Client: The target is signal peptidase I from Nostocaceae, possibly just one domain of it, and the binder is a minibinder.

Target sequence: MKKSGVLLTIISMLGLLLQSCNNKYKFYWVPSEAMLPTVQVKDKLLVDTSSYYSQAPQRYDLVLFSPTEQLKKEQYTDPFIKRVVGLPGEKIEIKDGKIYINNQPIQENYILNGQKTLVDICPLEYTPYLSKPVIIPSNSYFMLGDNREKSYDSRCWGIVPKSNLIGKVVKILKY

Starting binder sequence: SLQAVLEARDIEEGLRKALEYIKSKGIEVKSYKQVKENIIRLPIYDGRFYLVRMPDGKYYLYKIWQ

Predicted starting complex, target first:
């Protein structure tokens, strides 16, 4: 009787731990060229959905996030994958086809083919968010695709609140 | 990025030509919405096309990738 109770308790505790680990990792497929060359169209992404419960996003993280209010108004319903480039409180601007953070250019060795970063890729129906320098609000992130010429990102539609972040891409499974 | 420049008499003909162009690329458009007097948005699998009537009277077809 006592041996069976102890065994059931140990199995129950181990089962809860295994379920917790499994529940925070999810696979995603994004049919987009926006993250080339880092993410290929047929690549599978392993996302840690617990990444940002107790930690802030780091610069250069690949992040899955739900559509912002702006994107919802444009009737986007699917998550986006982009790279964190701007952090809360930073001044961000485009100068000479490059991202400047607090008046300094940043190193961006992941950009497809050394492409210039410009706002001319945004829809003509509104003024791009980064048409002028911006101070990034608290708890908000500026997201860019690595394929700068083929990414609909924060240059156009603005910042991503921390509350929209689903998780960090922790592994890219090549097709 | 600019995908095509279309000659059309009005936005309805411009839309028809845009749909033909997109179909010729093997891409299906499920819906479209006029979002401004001179702008139609056309969702596709990996982004959107935008059909824009410019001041020169021509219809410019842009693609925006998600």
């Amino acid at each position: 009787m006592k041996k069976s109770g102890v065994l059931l308790t140990i199995i129950s505790m181990l089962g809860l731990l295994l379920q917790s680990c499994n529940n925070k990792y999810k696979f995603y497929w994004v049919p987009s060229e926006a993250m080339l060359p880092t993410v290929q169209v047929k690549d599978k992404l392993l996302v840690d959905t617990s990444s940002y419960y107790s930690q802030a996003p780091q610069r250069y993280d690949l992040v899955l996030f739900s559509p912002t209010e702006q994107l919802k108004k444009e009737q986007y319903t699917d998550p986006f994958i982009k790279r964190v480039v701007g952090l809360p409180g930073e001044k961000i601007e485009i100068k000479d086809g490059k991202i400047y953070i607090n008046n300094q250019p940043i190193q961006e060795n992941y950009i497809l083919n050394g492409q210039k970063t410009l706002v001319d890729i945004c829809p003509l129906e509104y003024t791009p968010y980064l048409s002028k320098p911006v101070i990034i609000p608290s708890n908000s992130y500026f997201m860019l695709g690595d394929n700068r010429e083929k990414s609909y990102d924060s240059r156009c539609w603005g910042i991503v609140p921390k509350s929209n972040l689903i998780g960090k891409v922790v592994k890219i499974l090549k097709y | 990025s600019l995908q095509a420049v279309l000659e059309a008499r009005d936005i309805e003909e411009g839309l028809r030509k845009a749909l033909e162009y997109i179909k010729s690329k093997g891409i299906e458009v499920k819906s479209y919405k006029q979002v401004k007097e001179n702008i139609i948005r056309l969702p596709i699998y990996d982004g959107r096309f935008y059909l824009v009537r410019m001041p020169d009277g021509k219809y410019y077809l842009y693609k925006i990738w998600q």

Consultant: Every structure and outcome here is computed rather than measured, with each mutation's effect inferred from how the predicted interface changes.

Client: What does I64→T do to the starting binder?

Consultant: This variant is expected to be a stronger binder. In the fifth strand, I64 rests against the target's P123 and Y152, while T64 touches only P123. Threonine keeps the branched shape that suits a strand but is smaller and more polar. The contacts don't explain the gain, since none is added. This variant becomes the template, the design that further mutations build on.

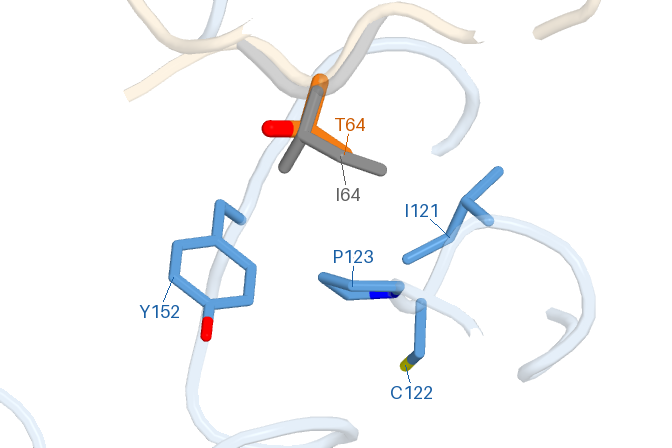
I64→T, with the old side chain in gray, the new one in orange and the target's I121, C122, P123 and Y152 in blue. In every panel, a dashed line is a polar contact in that particular model; only those that persist from model to model count as bonds in the text.

Client: How about K36→E together with D46→S?

Consultant: The pair is expected to give a much weaker binder. In the template, K36 in the second strand hydrogen-bonds to the backbone of the target's E125, and the loop residue D46 lies against the target's S32. The variant has no reliable placement on the target, so its contacts are unknown. Glutamate may be repelled by E125, and serine gives up aspartate's charge, but I can't divide the effect between them. The template stays.

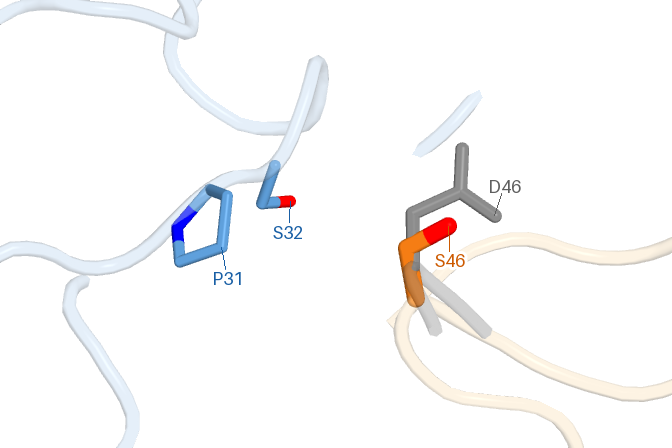
D46→S beside the target's P31 and S32.

Client: And R41→Y with W65→S?

Consultant: A weaker binder is expected, with an uncertain docking position, so neither is kept. R41, in the third strand, lies against the target's E74 and forms a salt bridge with E125, which neutral tyrosine cannot do. W65, in the fifth strand, leans on the target's K150 and pairs backbone to backbone with Y152. Serine could still make that backbone bond, but offers little surface to K150. Either loss could matter.

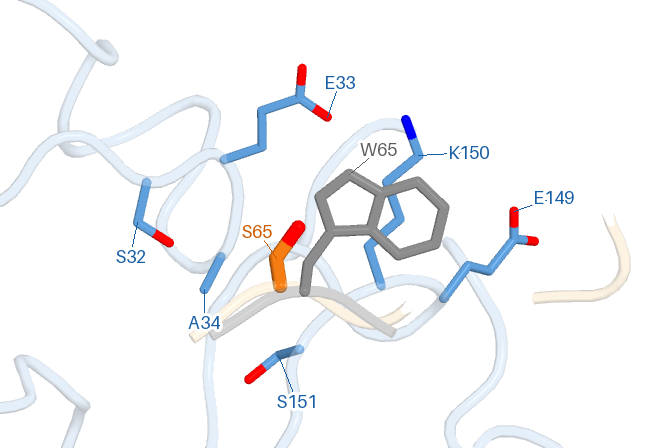
W65→S with the target's S32, E33, A34, E149, K150 and S151.

Client: What happens with Y21→W and Y45→H?

Consultant: This variant is expected to be a much stronger binder. Position 21, in the first helix, makes no lasting contact with the target as either residue. Position 45, in a loop, only grazes the target's P31 before and after. The new contact is elsewhere, as the binder's W65 now also meets S32. The mutations might subtly adjust the fold or how it sits, but their own contacts don't account for the gain, and neither can be credited alone. Both enter the template.

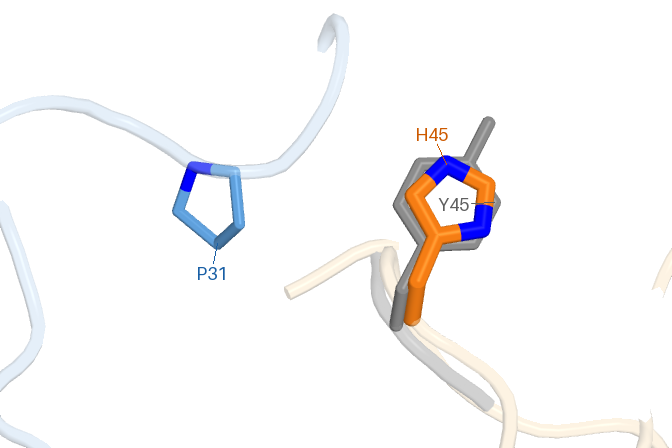
Y45→H near the target's P31.

Client: What about P43→I with Y62→F?

Consultant: Together they are expected to make a stronger binder. P43, in the third strand, has no consistent target contact, whereas I43 reaches the target's Q75. Isoleucine also suits a strand better, since proline lacks a backbone NH. In the fifth strand, F62 sits against the target's L124 as Y62 does, and dropping the hydroxyl may suit that nonpolar neighbour. The binder's R48 and Q66 also gain hydrogen bonds to the target backbone, at Q75 and D78 respectively. Both mutations join the template, though their separate shares are unknown.

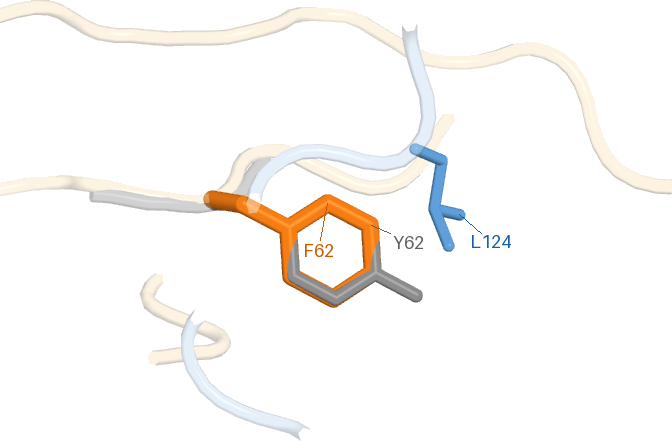
Y62→F next to the target's L124.

Client: How does M54→F fare?

Consultant: It is expected to bind about as well as the template. Methionine and phenylalanine at this fourth-strand position both touch the target's L124. That suggests the spot accepts either a flexible or an aromatic hydrophobic side chain, with nothing gained from the ring. The template keeps M54.

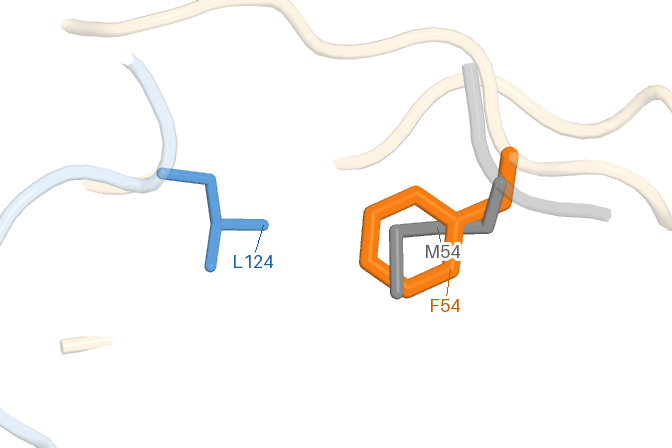
M54→F next to the target's L124.

Client: What if I43→Q is paired with M54→Q?

Consultant: That is expected to be a weaker binder. Q43 no longer holds the contact with the target's Q75, and Q54 only brushes L124. The binder's R41 picks up hydrogen bonds to Q75 and the E74 backbone, but Q66 loses its bond to the D78 backbone. Polar amides probably replace the hydrophobic packing poorly at one or both positions, and the new hydrogen bonds don't appear to compensate. I43 and M54 stay.

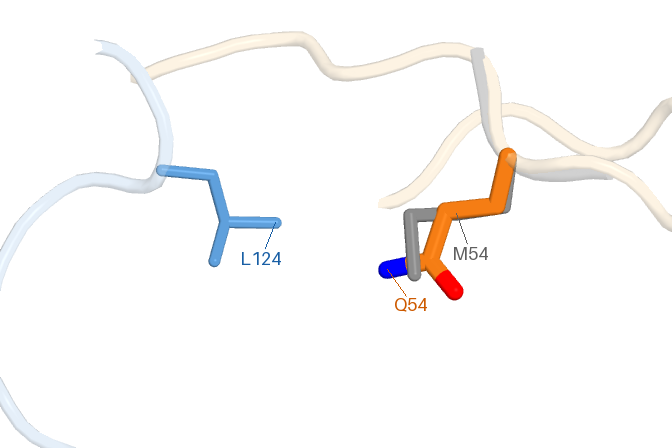
M54→Q next to the target's L124.

Client: What does Q66→A do?

Consultant: On its own, it is expected to make a far weaker binder, and it is not kept. Q66, the binder's C-terminal residue, nestles against the target's P31, Y76 and F80. It hydrogen-bonds to the backbone of D78 and P79, while its own backbone bonds to K82. Alanine has neither the reach nor the amide, which plausibly explains why the prediction no longer settles on a bound arrangement.

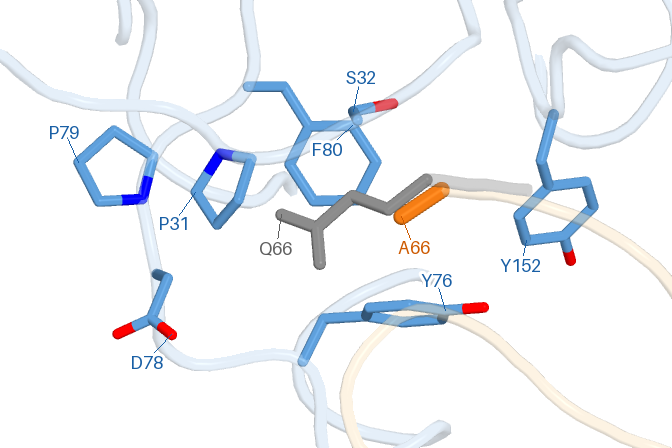
Q66→A among the target's P31, S32, Y76, D78, P79, F80 and Y152.

Client: And V35→H combined with Q66→D?

Consultant: Here a much weaker binder is expected, with no trustworthy docking, so the template is unchanged. V35, in the second strand, touches the target's E125, and histidine is bulkier and more polar. Aspartate at 66 is shorter than glutamine and lacks the NH2 group that can donate hydrogen bonds to backbone carbonyls. Given the alanine result, losing Q66 may be enough, so this says little about V35.

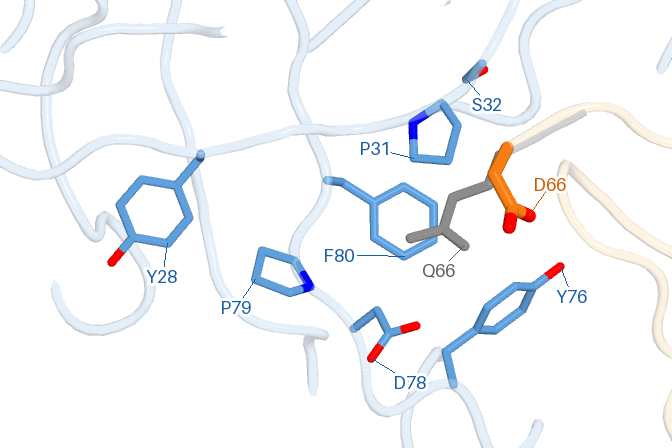
Q66→D among the target's Y28, P31, S32, Y76, D78, P79 and F80.

Client: How about R41→N with T64→S?

Consultant: The variant is expected to be a far weaker binder, and both mutations are dropped. Its position on the target is unresolved. Asparagine is short and neutral, so it cannot reproduce R41's salt bridge with the target's E125 and may fall short of E74. In the current template T64 rests on the target's Y152, and serine removes a methyl group that could support that contact. Both variants lacking R41 fare poorly, although each carries another mutation.

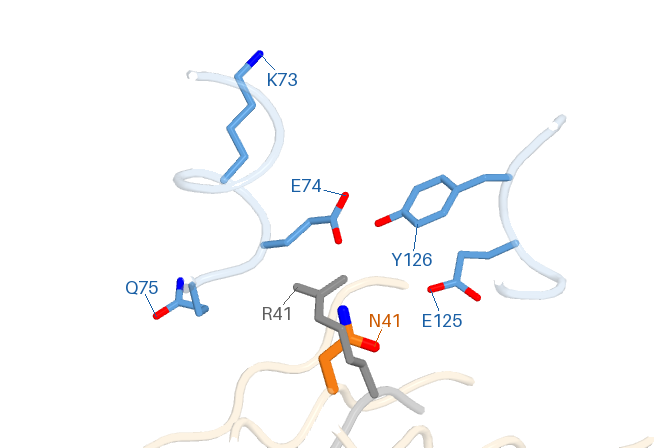
R41→N with the target's K73, E74, Q75, E125 and Y126.

Client: What comes of K36→Y and Y50→N?

Consultant: They are expected to yield a much weaker binder, which can't be placed with any certainty. The template's K36 lies along the target's E125, and tyrosine removes the positive charge beside that acid. Y50, in the fourth strand, sits against the target's P123. Aromatic rings often pack well on proline, and asparagine offers no such face. Either mutation could be responsible, and neither is adopted.

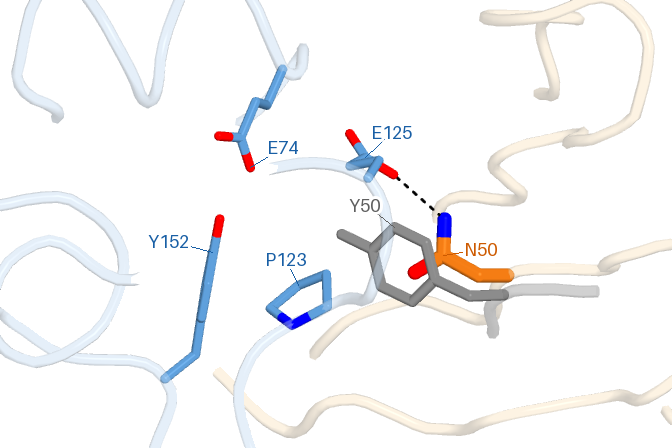
Y50→N with the target's E74, P123, E125 and Y152.

Client: What about D46→T alone?

Consultant: This is expected to be a much weaker binder, so D46 stays. The binder loses its well-defined placement, though D46 only touches the target's S32, a contact that hardly explains so large an effect. Aspartate often stabilizes tight turns, so it may shape this binder loop in a way threonine cannot. That would also fit the earlier variant carrying serine here.

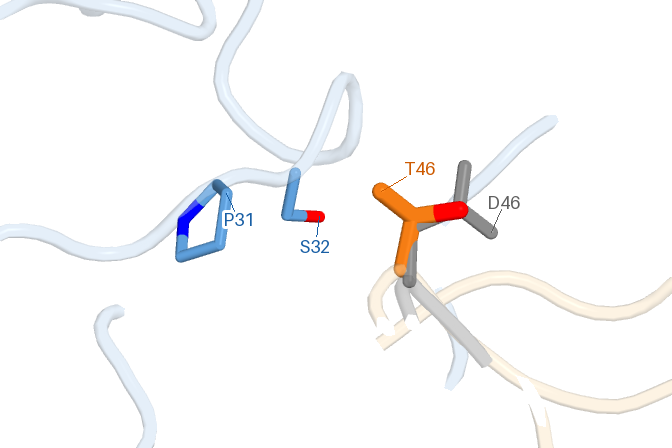
D46→T beside the target's P31 and S32.

Client: And K36→T by itself?

Consultant: A far weaker binder is expected, without a dependable bound position, and the template keeps K36. Lysine's long, positively charged side chain lies against the target's E125, while threonine is short and neutral. This variant isolates position 36, and together with the glutamate and tyrosine variants it suggests that reach and positive charge matter here.

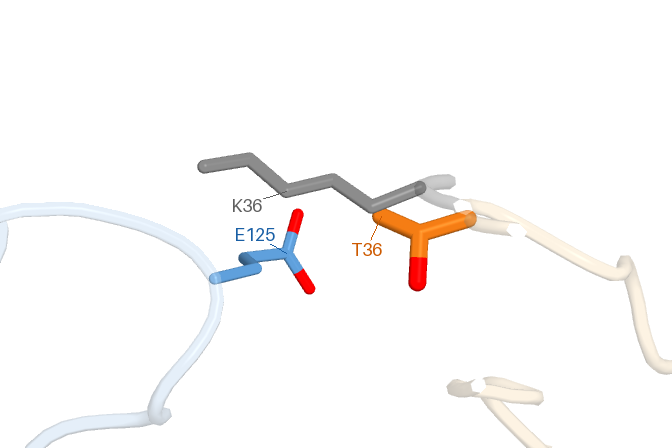
K36→T next to the target's E125.

Client: How do Y50→L and W65→D fare together?

Consultant: The combination is expected to be a much weaker binder and is set aside. No convincing complex emerges. Leucine stays hydrophobic but lacks the flat ring Y50 presents to the target's P123. Aspartate removes the broad surface W65 lays against S32 and K150, and although it might pair with that lysine, it also brings negative charge near the target's E33 and E149. The two effects can't be separated.

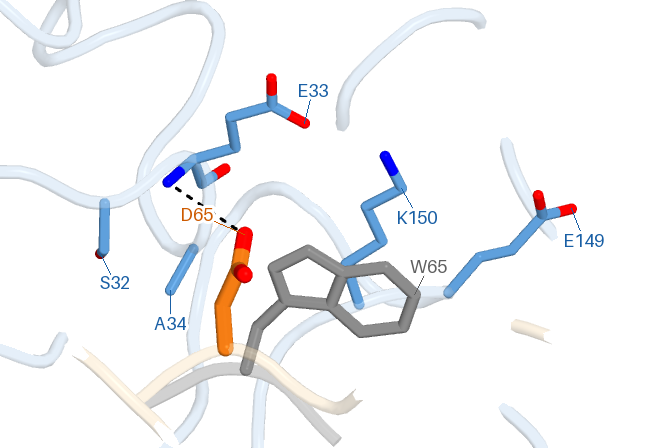
W65→D with the target's S32, E33, A34, E149 and K150.

Client: What does R48→Y do?

Consultant: It is expected to make a far weaker binder, so R48 remains. From the fourth strand, this arginine hydrogen-bonds to the backbone of the target's E74 and Q75 and lies against Y76. Tyrosine might pack on Y76, but its hydroxyl is probably a poor substitute for a guanidinium group that can donate to neighbouring carbonyls at once. The variant's own contacts are unknown because its docking is uncertain.

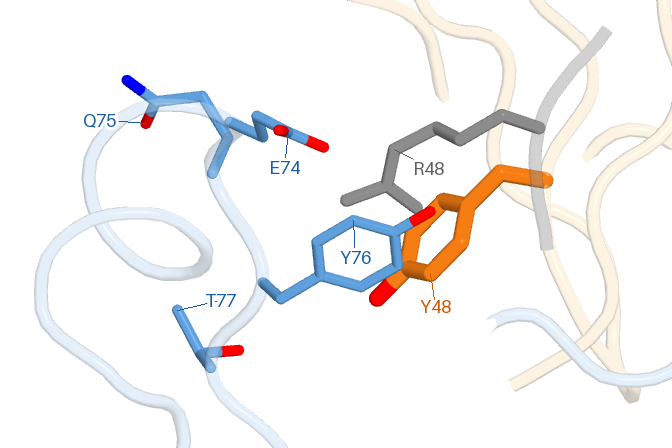
R48→Y with the target's E74, Q75, Y76 and T77.

Client: And Q66→E?

Consultant: This variant is expected to be a much weaker binder, again with no settled placement, and Q66 is retained. Glutamate is almost the same shape as glutamine, but it is negative and cannot donate side-chain hydrogen bonds to the backbone of the target's D78 and P79. Size alone therefore seems insufficient. Alanine, aspartate and glutamate all lack the neutral amide, which is likely what this site needs.

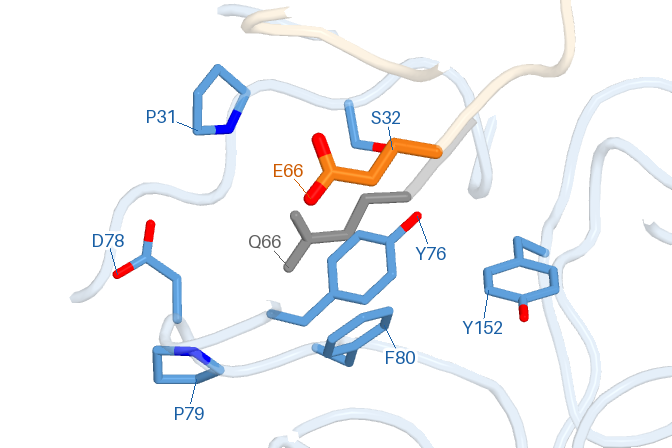
Q66→E among the target's P31, S32, Y76, D78, P79, F80 and Y152.

Client: Which design is best overall?

Consultant: The template carrying Y21→W, P43→I, Y45→H, Y62→F and I64→T. It is expected to be a much stronger binder than the starting design, and its interface is predicted with confidence.

Final binder sequence: SLQAVLEARDIEEGLRKALEWIKSKGIEVKSYKQVKENIIRLIIHDGRFYLVRMPDGKYYLFKTWQ

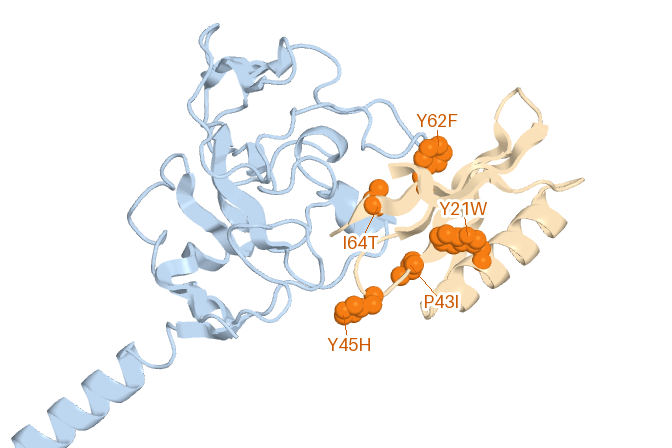
The whole final complex, with the target in pale blue, the binder in pale orange and the side chains that differ from the start as orange spheres.

Client: So what does this target want from a binder?

Consultant: The predictions favor a binder that engages the target's loops through its strands and C-terminus. The clearest requirements come from single mutations: glutamine at 66 for the backbone at D78 and P79, arginine at 48 for the backbone at E74 and Q75, lysine at 36 beside E125, and aspartate at 46 near S32. Paired mutations suggest, less firmly, keeping R41 for its salt bridge with E125, Y50 against P123, and W65 against S32 and K150.

They also favor hydrophobic side chains at the target's L124, with methionine or phenylalanine at 54 alongside I39 and F62, as well as isoleucine at 43 against Q75 and threonine at 64 near Y152. W21 and H45 are worth keeping together, though their role is unexplained. Avoid removing the positive charges facing E125, replacing the hydrogen-bond donors at 48 and 66, or trading the aromatic and hydrophobic contacts for polar side chains.